Substitutions in an antibody against an Aliivibrio DUF559 protein

The target is a DUF559 domain-containing protein from Aliivibrio.

Target sequence: MTLIYNKSKHKTLRQKLRSEVPTAERVLWNKLRRNQLNVKFRRQYGIGRYVCDFYNAEYKLVIELDGDSHFTPEAENYDAIRNEYMRNLGMSVLRFTNQDIMNNINGVIEFILIHIDQLKSE

Starting antibody Fv, numbered sequentially along each chain: VH: QVQLQQWGAGLLKPSETLSLTCAVYGGSIIGHSLSWIRQPPGKGLEWIGEIFPSGSTNYNPSLKSRVTMSVDTSKNQFSLKVSSVTAADTAVYFCARAEILTYEMDVWGKGTTVTVSS VL: QSVLTQPPSASGTPGQRVSISCSGSSSNIGDTDVWWYQQLPGTAPKLLIFNTDERPSGVPDRFSGSKSGTSASLAISGLRSEDEADYYCAANERLSNALVFGTGTKVTVL

Predicted complex (target, then binder):
Amino acid sequence: MTLIYNKSKHKTLRQKLRSEVPTAERVLWNKLRRNQLNVKFRRQYGIGRYVCDFYNAEYKLVIELDGDSHFTPEAENYDAIRNEYMRNLGMSVLRFTNQDIMNNINGVIEFILIHIDQLKSE
Amino acid sequence: QVQLQQWGAGLLKPSETLSLTCAVYGGSIIGHSLSWIRQPPGKGLEWIGEIFPSGSTNYNPSLKSRVTMSVDTSKNQFSLKVSSVTAADTAVYFCARAEILTYEMDVWGKGTTVTVSS
Amino acid sequence: QSVLTQPPSASGTPGQRVSISCSGSSSNIGDTDVWWYQQLPGTAPKLLIFNTDERPSGVPDRFSGSKSGTSASLAISGLRSEDEADYYCAANERLSNALVFGTGTKVTVL
Repeated sequence: MTLIYNKSKHKTLRQKLRSEVPTAERVLWNKLRRNQLNVKFRRQYGIGRYVCDFYNAEYKLVIELDGDSHFTPEAENYDAIRNEYMRNLGMSVLRFTNQDIMNNINGVIEFILIHIDQLKSE
Repeated sequence: QVQLQQWGAGLLKPSETLSLTCAVYGGSIIGHSLSWIRQPPGKGLEWIGEIFPSGSTNYNPSLKSRVTMSVDTSKNQFSLKVSSVTAADTAVYFCARAEILTYEMDVWGKGTTVTVSS
Repeated sequence: QSVLTQPPSASGTPGQRVSISCSGSSSNIGDTDVWWYQQLPGTAPKLLIFNTDERPSGVPDRFSGSKSGTSASLAISGLRSEDEADYYCAANERLSNALVFGTGTKVTVL
């Protein structure tokens, strides 16, 4: 199952380019590492032909961070095929923009925790 | 151990349809993607595409318009068709299965030589 | 035609170390892991390396892989006569969402 975080649609790409220090990946990792959400994540984890930004094996949960180039037709087609591959593995995929991370990290973490709770009840 | 056996017609005329079948013995296709790869004489490997036990496919865009794959889970088999062949389709065709988590293509068929007459 | 470029040949004497480069781009090697395959004459390819630097069971530790940026490398230490084969890198190409193979390198043991 793939869930797209809708609230990020209200942020502009220009704001992300000017304000991203440190990287969104590093910001999210600082919240995920050391079992802080009571699940273990790995970063830059290879799954099939792809490398995922973050992965939890217990719940087969993939978290993907979309960069500025993600909003092209080519990137959207790539993501659709990649999501189908993950679905064939039985994985859940959560996608966030860099802007979601940099401007609303608390909302991102809440969304992740809610999704983990849903996976636990399955 | 797991073995892949492949068969199909090896000599074709231009415009005919190439049809190959691969059967998996001693193992399962579940949890694997199932690929076809070809190698023209004296040249390198070209990935044609993959099919999953669900029937989902992903084809090399350079061949997508002419390629169809199918899978029969009850027979542990999968097939390749390439329509409208030309001499450029002359190659050895391999089937392979890849463990879907790591994409290890650790088991391959022995190859089928396909010649398209000019 | 492959989008990953390898030298057409490499050679060494028994016991030497041979390295094979695989040059790609940010949309393939720069974006994904790398696989390496060995193809002995007249046979199907055999997987040597997956996930850039991991070996399947049964592959000797004298085979090793690495990558940096948009390039990958396979190293064969302690070269043996049975290592004489063609070697191919592979990676996912994001622009086509297809597995792409390198141009191939023939390793000769002198």

Every structure and binding effect described here is a computational prediction, not a measurement.

The first trial puts threonine in place of light Ser96, in CDR-L3, and is predicted to be neutral. Neither the starting design nor the variant can be placed on the target with confidence, so there is no telling what the added methyl group touches. The starting design remains the template, meaning the best design so far and the basis for the next variant.

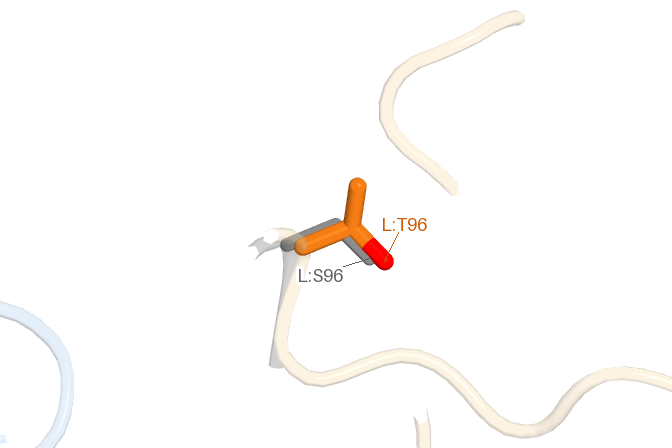
Threonine (orange) in place of light Ser96 (gray), with no target residue near enough to draw in the blue used for the target in close-ups. These views use one predicted model apiece and draw its polar contacts as dashes; the text counts only contacts that most of the models share.

The second trial combines tyrosine in place of heavy Asn58 in CDR-H2, asparagine in place of heavy Tyr103 in CDR-H3, and glutamate in place of light Thr32 in CDR-L1. This variant ranks lower. One loop gains an aromatic ring, another loses one, and a third gains a negative charge. With no reliable binding geometry before or after, the decline cannot be traced to any one substitution, and none is kept.

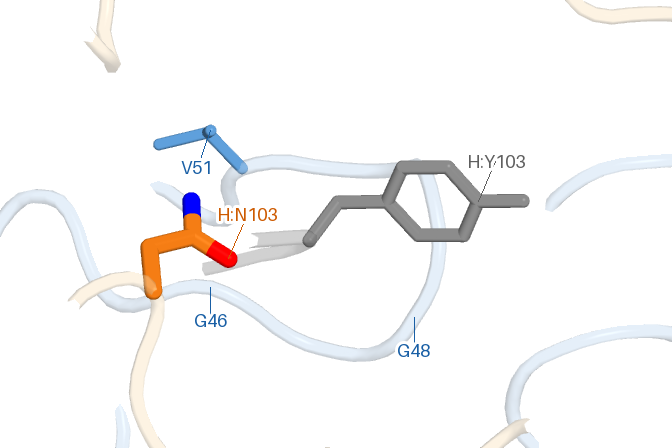
Asparagine in place of heavy Tyr103, overlaid beside target Gly46, Gly48 and Val51.

In the third trial, lysine stands in place of heavy Ser56 in CDR-H2, valine in place of heavy Ile100 in CDR-H3, and phenylalanine in place of light Asn97 in CDR-L3. The calculation disfavors the combination. It adds a positive charge, shortens a hydrophobic side chain and trades a polar amide for a bulky ring, but the complex is too uncertain to show which matters. The template is unchanged.

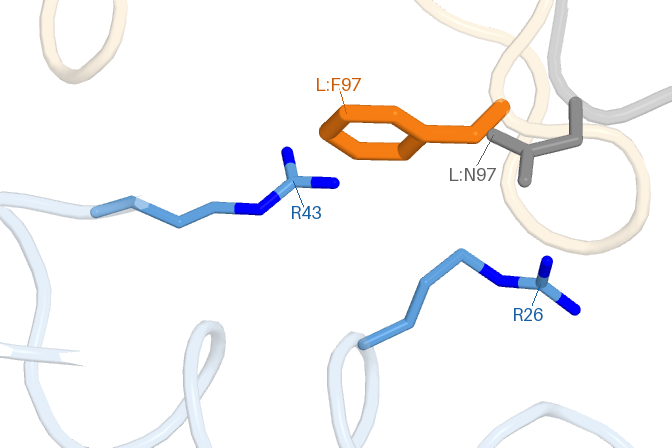
Phenylalanine in place of light Asn97, overlaid beside target Arg26 and Arg43.

The fourth trial again uses phenylalanine in place of light Asn97, now with phenylalanine in place of heavy Glu50 in CDR-H2 and glutamine in place of heavy Leu101 in CDR-H3. Predicted affinity decreases, and there are still no dependable contacts to explain why. Both variants with light Phe97 rank lower, which casts suspicion on that residue, although its companions could be responsible each time. All three substitutions are dropped.

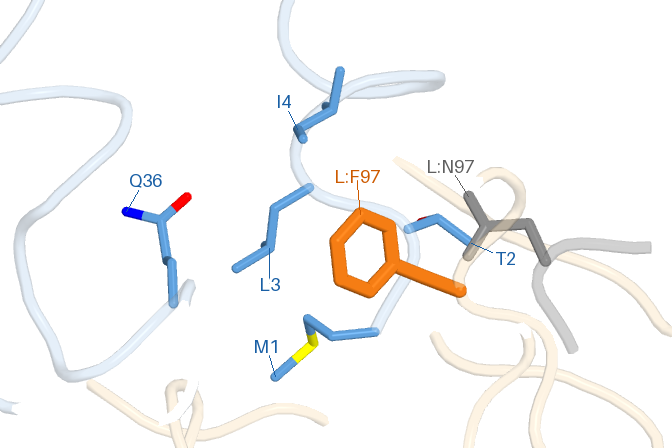
Phenylalanine in place of light Asn97, overlaid beside target Met1, Thr2, Leu3, Ile4 and Gln36.

The fifth trial, tryptophan in place of heavy Tyr103, is predicted to be deleterious. This CDR-H3 position stays aromatic but gains bulk and loses its hydroxyl. Because the substitution comes alone, it shows a computed preference for tyrosine over tryptophan here, though the unresolved binding mode leaves the reason open. Tyrosine stays.

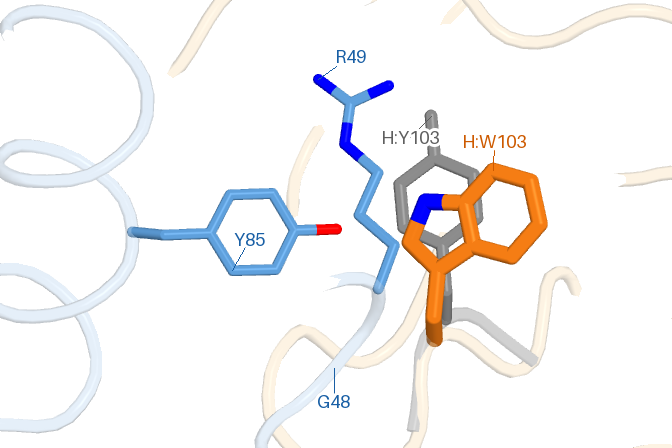
Tryptophan in place of heavy Tyr103, overlaid beside target Gly48, Arg49 and Tyr85.

The sixth trial puts valine in place of light Arg94, in CDR-L3. Predicted affinity increases greatly, and the antibody now takes up a well-defined position on the target. Light Val94 rests against target Tyr50 and Tyr78, and its backbone hydrogen-bonds to target Tyr50. The arginine has no trustworthy contacts for comparison. A plausible reading is that a compact hydrophobic side chain fits against these rings and lets the loop's backbone come close, whereas a long, positively charged one is hard to accommodate, especially with target Arg49 nearby. This variant becomes the template.

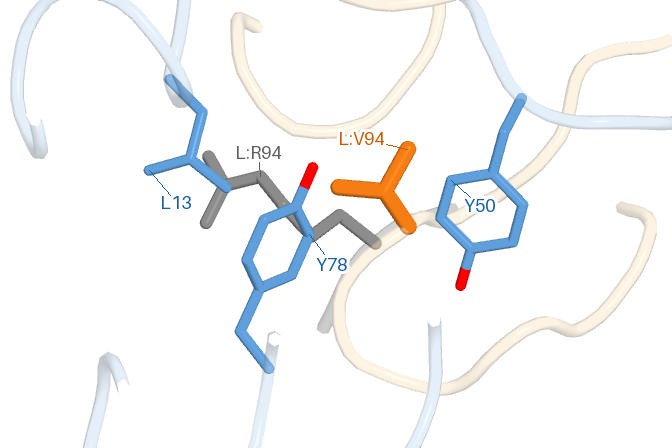
Valine in place of light Arg94, overlaid beside target Leu13, Tyr50 and Tyr78.

With threonine in place of heavy Phe52, in CDR-H2, the seventh trial ranks far lower. In the template, the phenylalanine ring lies against Tyr85, Asn88 and Leu89 on one face of a target helix. With threonine, the calculation no longer settles on a convincing complex. The small, partly polar side chain probably cannot cover this broad, largely hydrophobic surface. The template keeps phenylalanine.

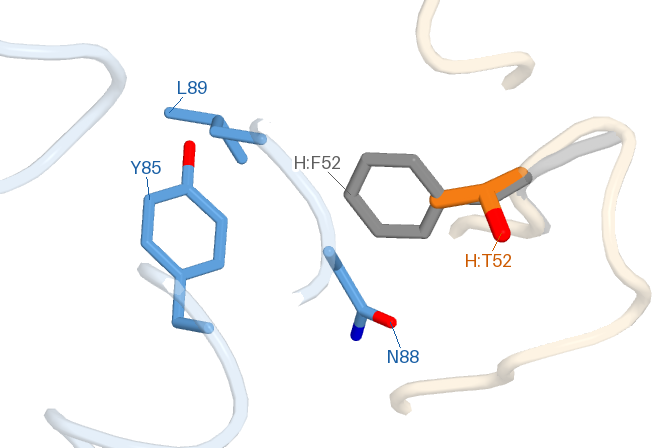
Threonine in place of heavy Phe52, overlaid beside target Tyr85, Asn88 and Leu89.

The eighth trial tests glutamine in place of light Leu99, in CDR-L3, and is expected to reduce affinity sharply. The leucine sits against target Arg49, and without it the antibody's placement becomes uncertain. A polar neighbor might seem natural for arginine, but arginine also has a hydrocarbon stem and flat faces that suit nonpolar contact. Leucine likely supplies that contact, while glutamine may bury an amide without suitable partners. Leucine is retained.

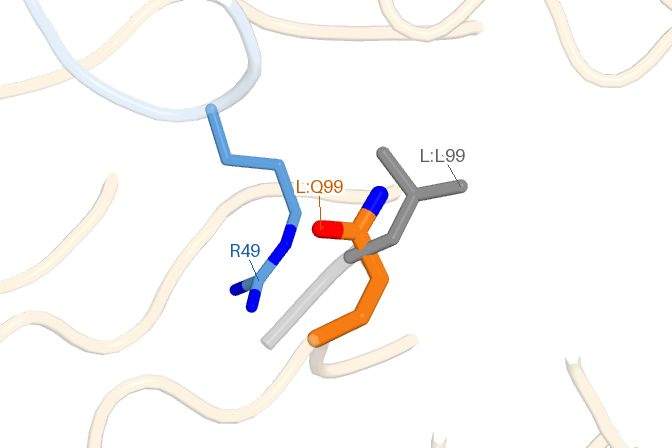
Glutamine in place of light Leu99, shown with target Arg49.

The ninth trial brings isoleucine in place of heavy Leu101 in CDR-H3, together with glycine in place of light Asp31 and serine in place of light Thr32 in CDR-L1. The set is predicted to be beneficial. Heavy Ile101 keeps the leucine's backbone-to-backbone hydrogen bond with target Gly48 but not its contact with target Ile47. Light Asp31 lies against target Arg14, forms a salt bridge with it and hydrogen-bonds to target Tyr78, whereas the glycine only grazes target Val51. Light Ser32, like the threonine, just brushes target Arg49 and Val51. Elsewhere, light Leu95 loses contact with target Leu13.

These changes are mostly losses, so the contacts do not explain the gain, and no single substitution can be credited. All three pass into the template.

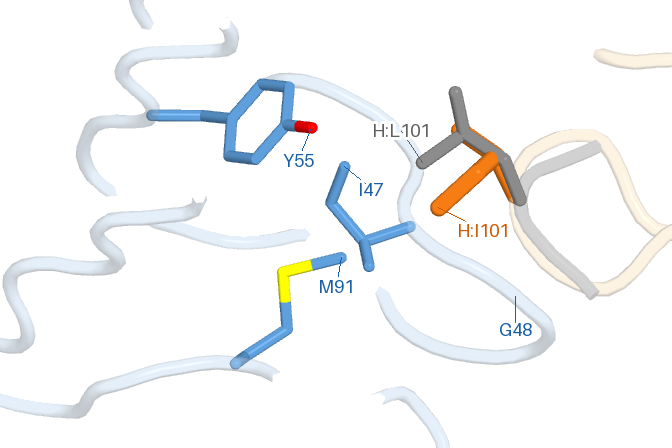
Isoleucine in place of heavy Leu101, shown with target Ile47, Gly48, Tyr55 and Met91.

The tenth trial puts aspartate back in place of light Gly31, and predicted affinity stays about level. Where glycine skims target Val51, aspartate regains its hydrogen bond to target Tyr78, though not the salt bridge. Light Asn92 also comes to rest against target Tyr50. The cost of drawing a charged group out of water may offset these additions. Glycine alone thus seems insufficient to account for the ninth trial's gain, but it stays in the template.

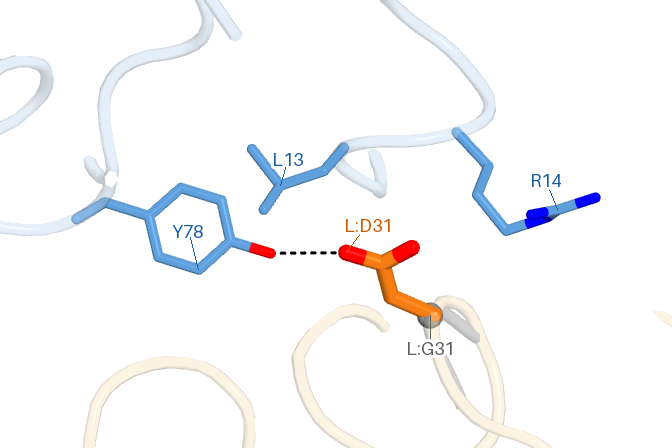
Aspartate in place of light Gly31, overlaid beside target Leu13, Arg14 and Tyr78.

Arginine in place of light Asn51, in CDR-L2, is the eleventh trial, and the calculation favors it. The asparagine has no persistent contact with the target. Arginine extends along target Tyr45 and Gly46, hydrogen-bonding to the tyrosine and to the glycine's backbone. Its length probably carries hydrogen-bond donors to a strand that asparagine cannot reach, at a spot where glycine's lack of a side chain leaves the backbone accessible. Light Arg51 joins the template.

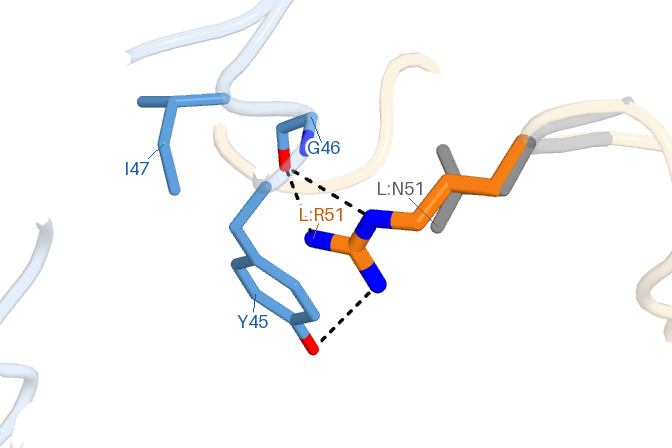
Arginine in place of light Asn51, shown with target Tyr45, Gly46 and Ile47.

The twelfth trial puts alanine in place of light Gly31 and ranks about the same as the template. Both residues make only glancing contact with target Val51. Since glycine, aspartate and alanine fare similarly, this CDR-L1 position appears to be a tolerant spot on the rim of the interface. Glycine remains.

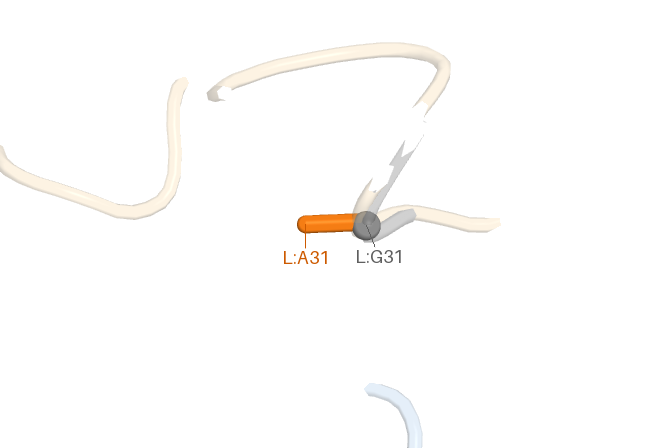
Alanine in place of light Gly31, with no target residue near enough to draw.

The thirteenth trial revisits threonine in place of light Ser96, now in the current template. It is again predicted to be neutral. This time the model suggests why: serine and threonine each only brush target Ile81, so an extra methyl group has little to gain or disturb. Even within CDR-L3, a tolerant position can lie between sensitive ones. Serine is kept.

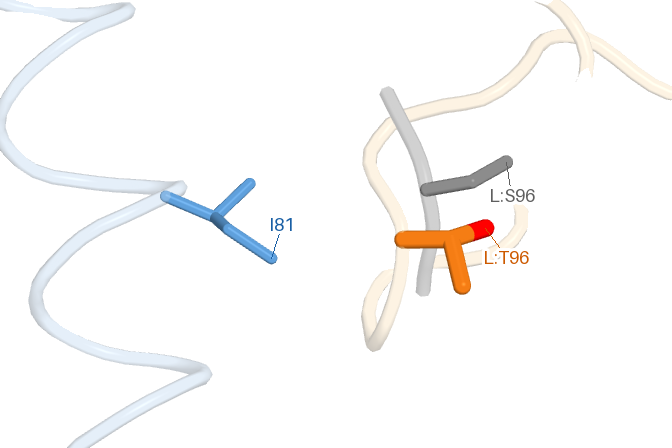
Threonine in place of light Ser96, shown with target Ile81.

The fourteenth trial puts tryptophan in place of light Arg51. Predicted affinity decreases steeply. The ring still contacts target Tyr45 and Gly46 and also reaches target Lys9, but the arginine's hydrogen bonds disappear. Elsewhere, heavy Ile101 gains contact with target Ile47, while light Trp35 loses its contact with target Arg49. The added nonpolar contact apparently cannot replace the polar bonds, and the rigid ring may also disturb the fit around target Arg49. The template keeps arginine.

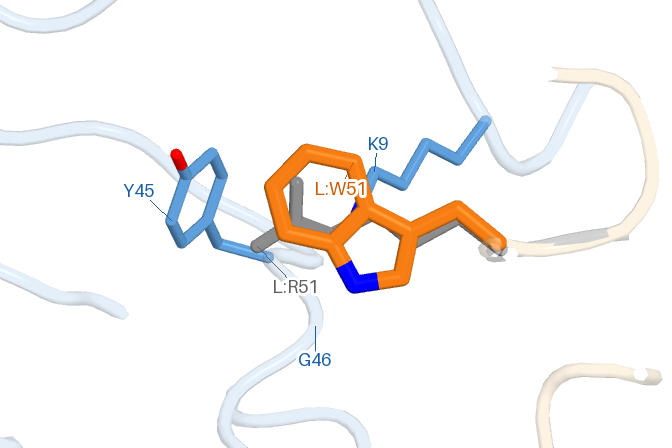
Tryptophan in place of light Arg51, overlaid beside target Lys9, Tyr45 and Gly46.

The fifteenth trial puts leucine back in place of heavy Ile101, which is expected to leave affinity essentially unchanged. Either residue hydrogen-bonds through its backbone to the backbone of target Gly48, an interaction that need not depend on side-chain branching. Isoleucine stays. Two of the ninth trial's substitutions have now been reversed separately with little effect. That leaves light Ser32 or a joint effect as possible sources of the gain, but the serine is never tested alone.

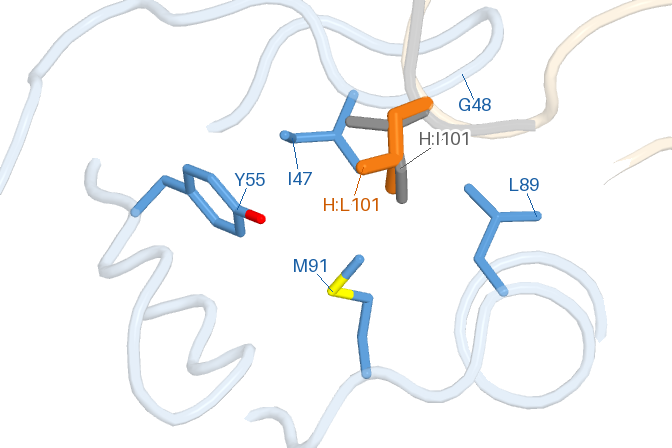
Leucine in place of heavy Ile101, shown with target Ile47, Gly48, Tyr55, Leu89 and Met91.

The best design overall is the template from the eleventh trial, which ranks far above the start and has a confidently predicted interface. It differs from the start by heavy Ile101 and light Gly31, Ser32, Arg51 and Val94.

Final antibody Fv: VH: QVQLQQWGAGLLKPSETLSLTCAVYGGSIIGHSLSWIRQPPGKGLEWIGEIFPSGSTNYNPSLKSRVTMSVDTSKNQFSLKVSSVTAADTAVYFCARAEIITYEMDVWGKGTTVTVSS VL: QSVLTQPPSASGTPGQRVSISCSGSSSNIGGSDVWWYQQLPGTAPKLLIFRTDERPSGVPDRFSGSKSGTSASLAISGLRSEDEADYYCAANEVLSNALVFGTGTKVTVL

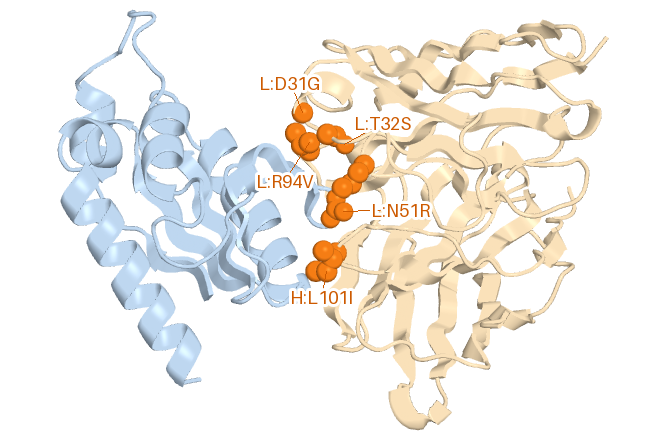
The whole final complex, with the target in pale blue, the antibody in pale orange and the side chains that differ from the start as orange spheres.

Against this target, the predictions favor a binder that surrounds target Arg49 with both polar and nonpolar partners. In the final model, heavy Glu50 forms a salt bridge with it, and heavy Tyr103, light Asn92 and light Asn97 hydrogen-bond to it. Heavy framework Trp47, light Trp35 and light Leu99 provide the nonpolar walls. Next door, the backbones of heavy Ile100 and Ile101 pair with that of target Gly48. Single substitutions support keeping light Leu99 and heavy Tyr103, while the other roles rest mainly on the modelled structure.

Around this center, the calculation favors a compact hydrophobic residue at light 94 against target Tyr50 and Tyr78, an aromatic ring at heavy 52 against target Tyr85, Asn88 and Leu89, and a long hydrogen-bond donor at light 51 reaching target Tyr45 and Gly46. Light 31, light 96 and heavy 101 tolerate the modest single changes tried. The predictions argue against arginine at light 94, a small polar residue at heavy 52, a polar amide at light 99, and tryptophan at light 51 or heavy 103.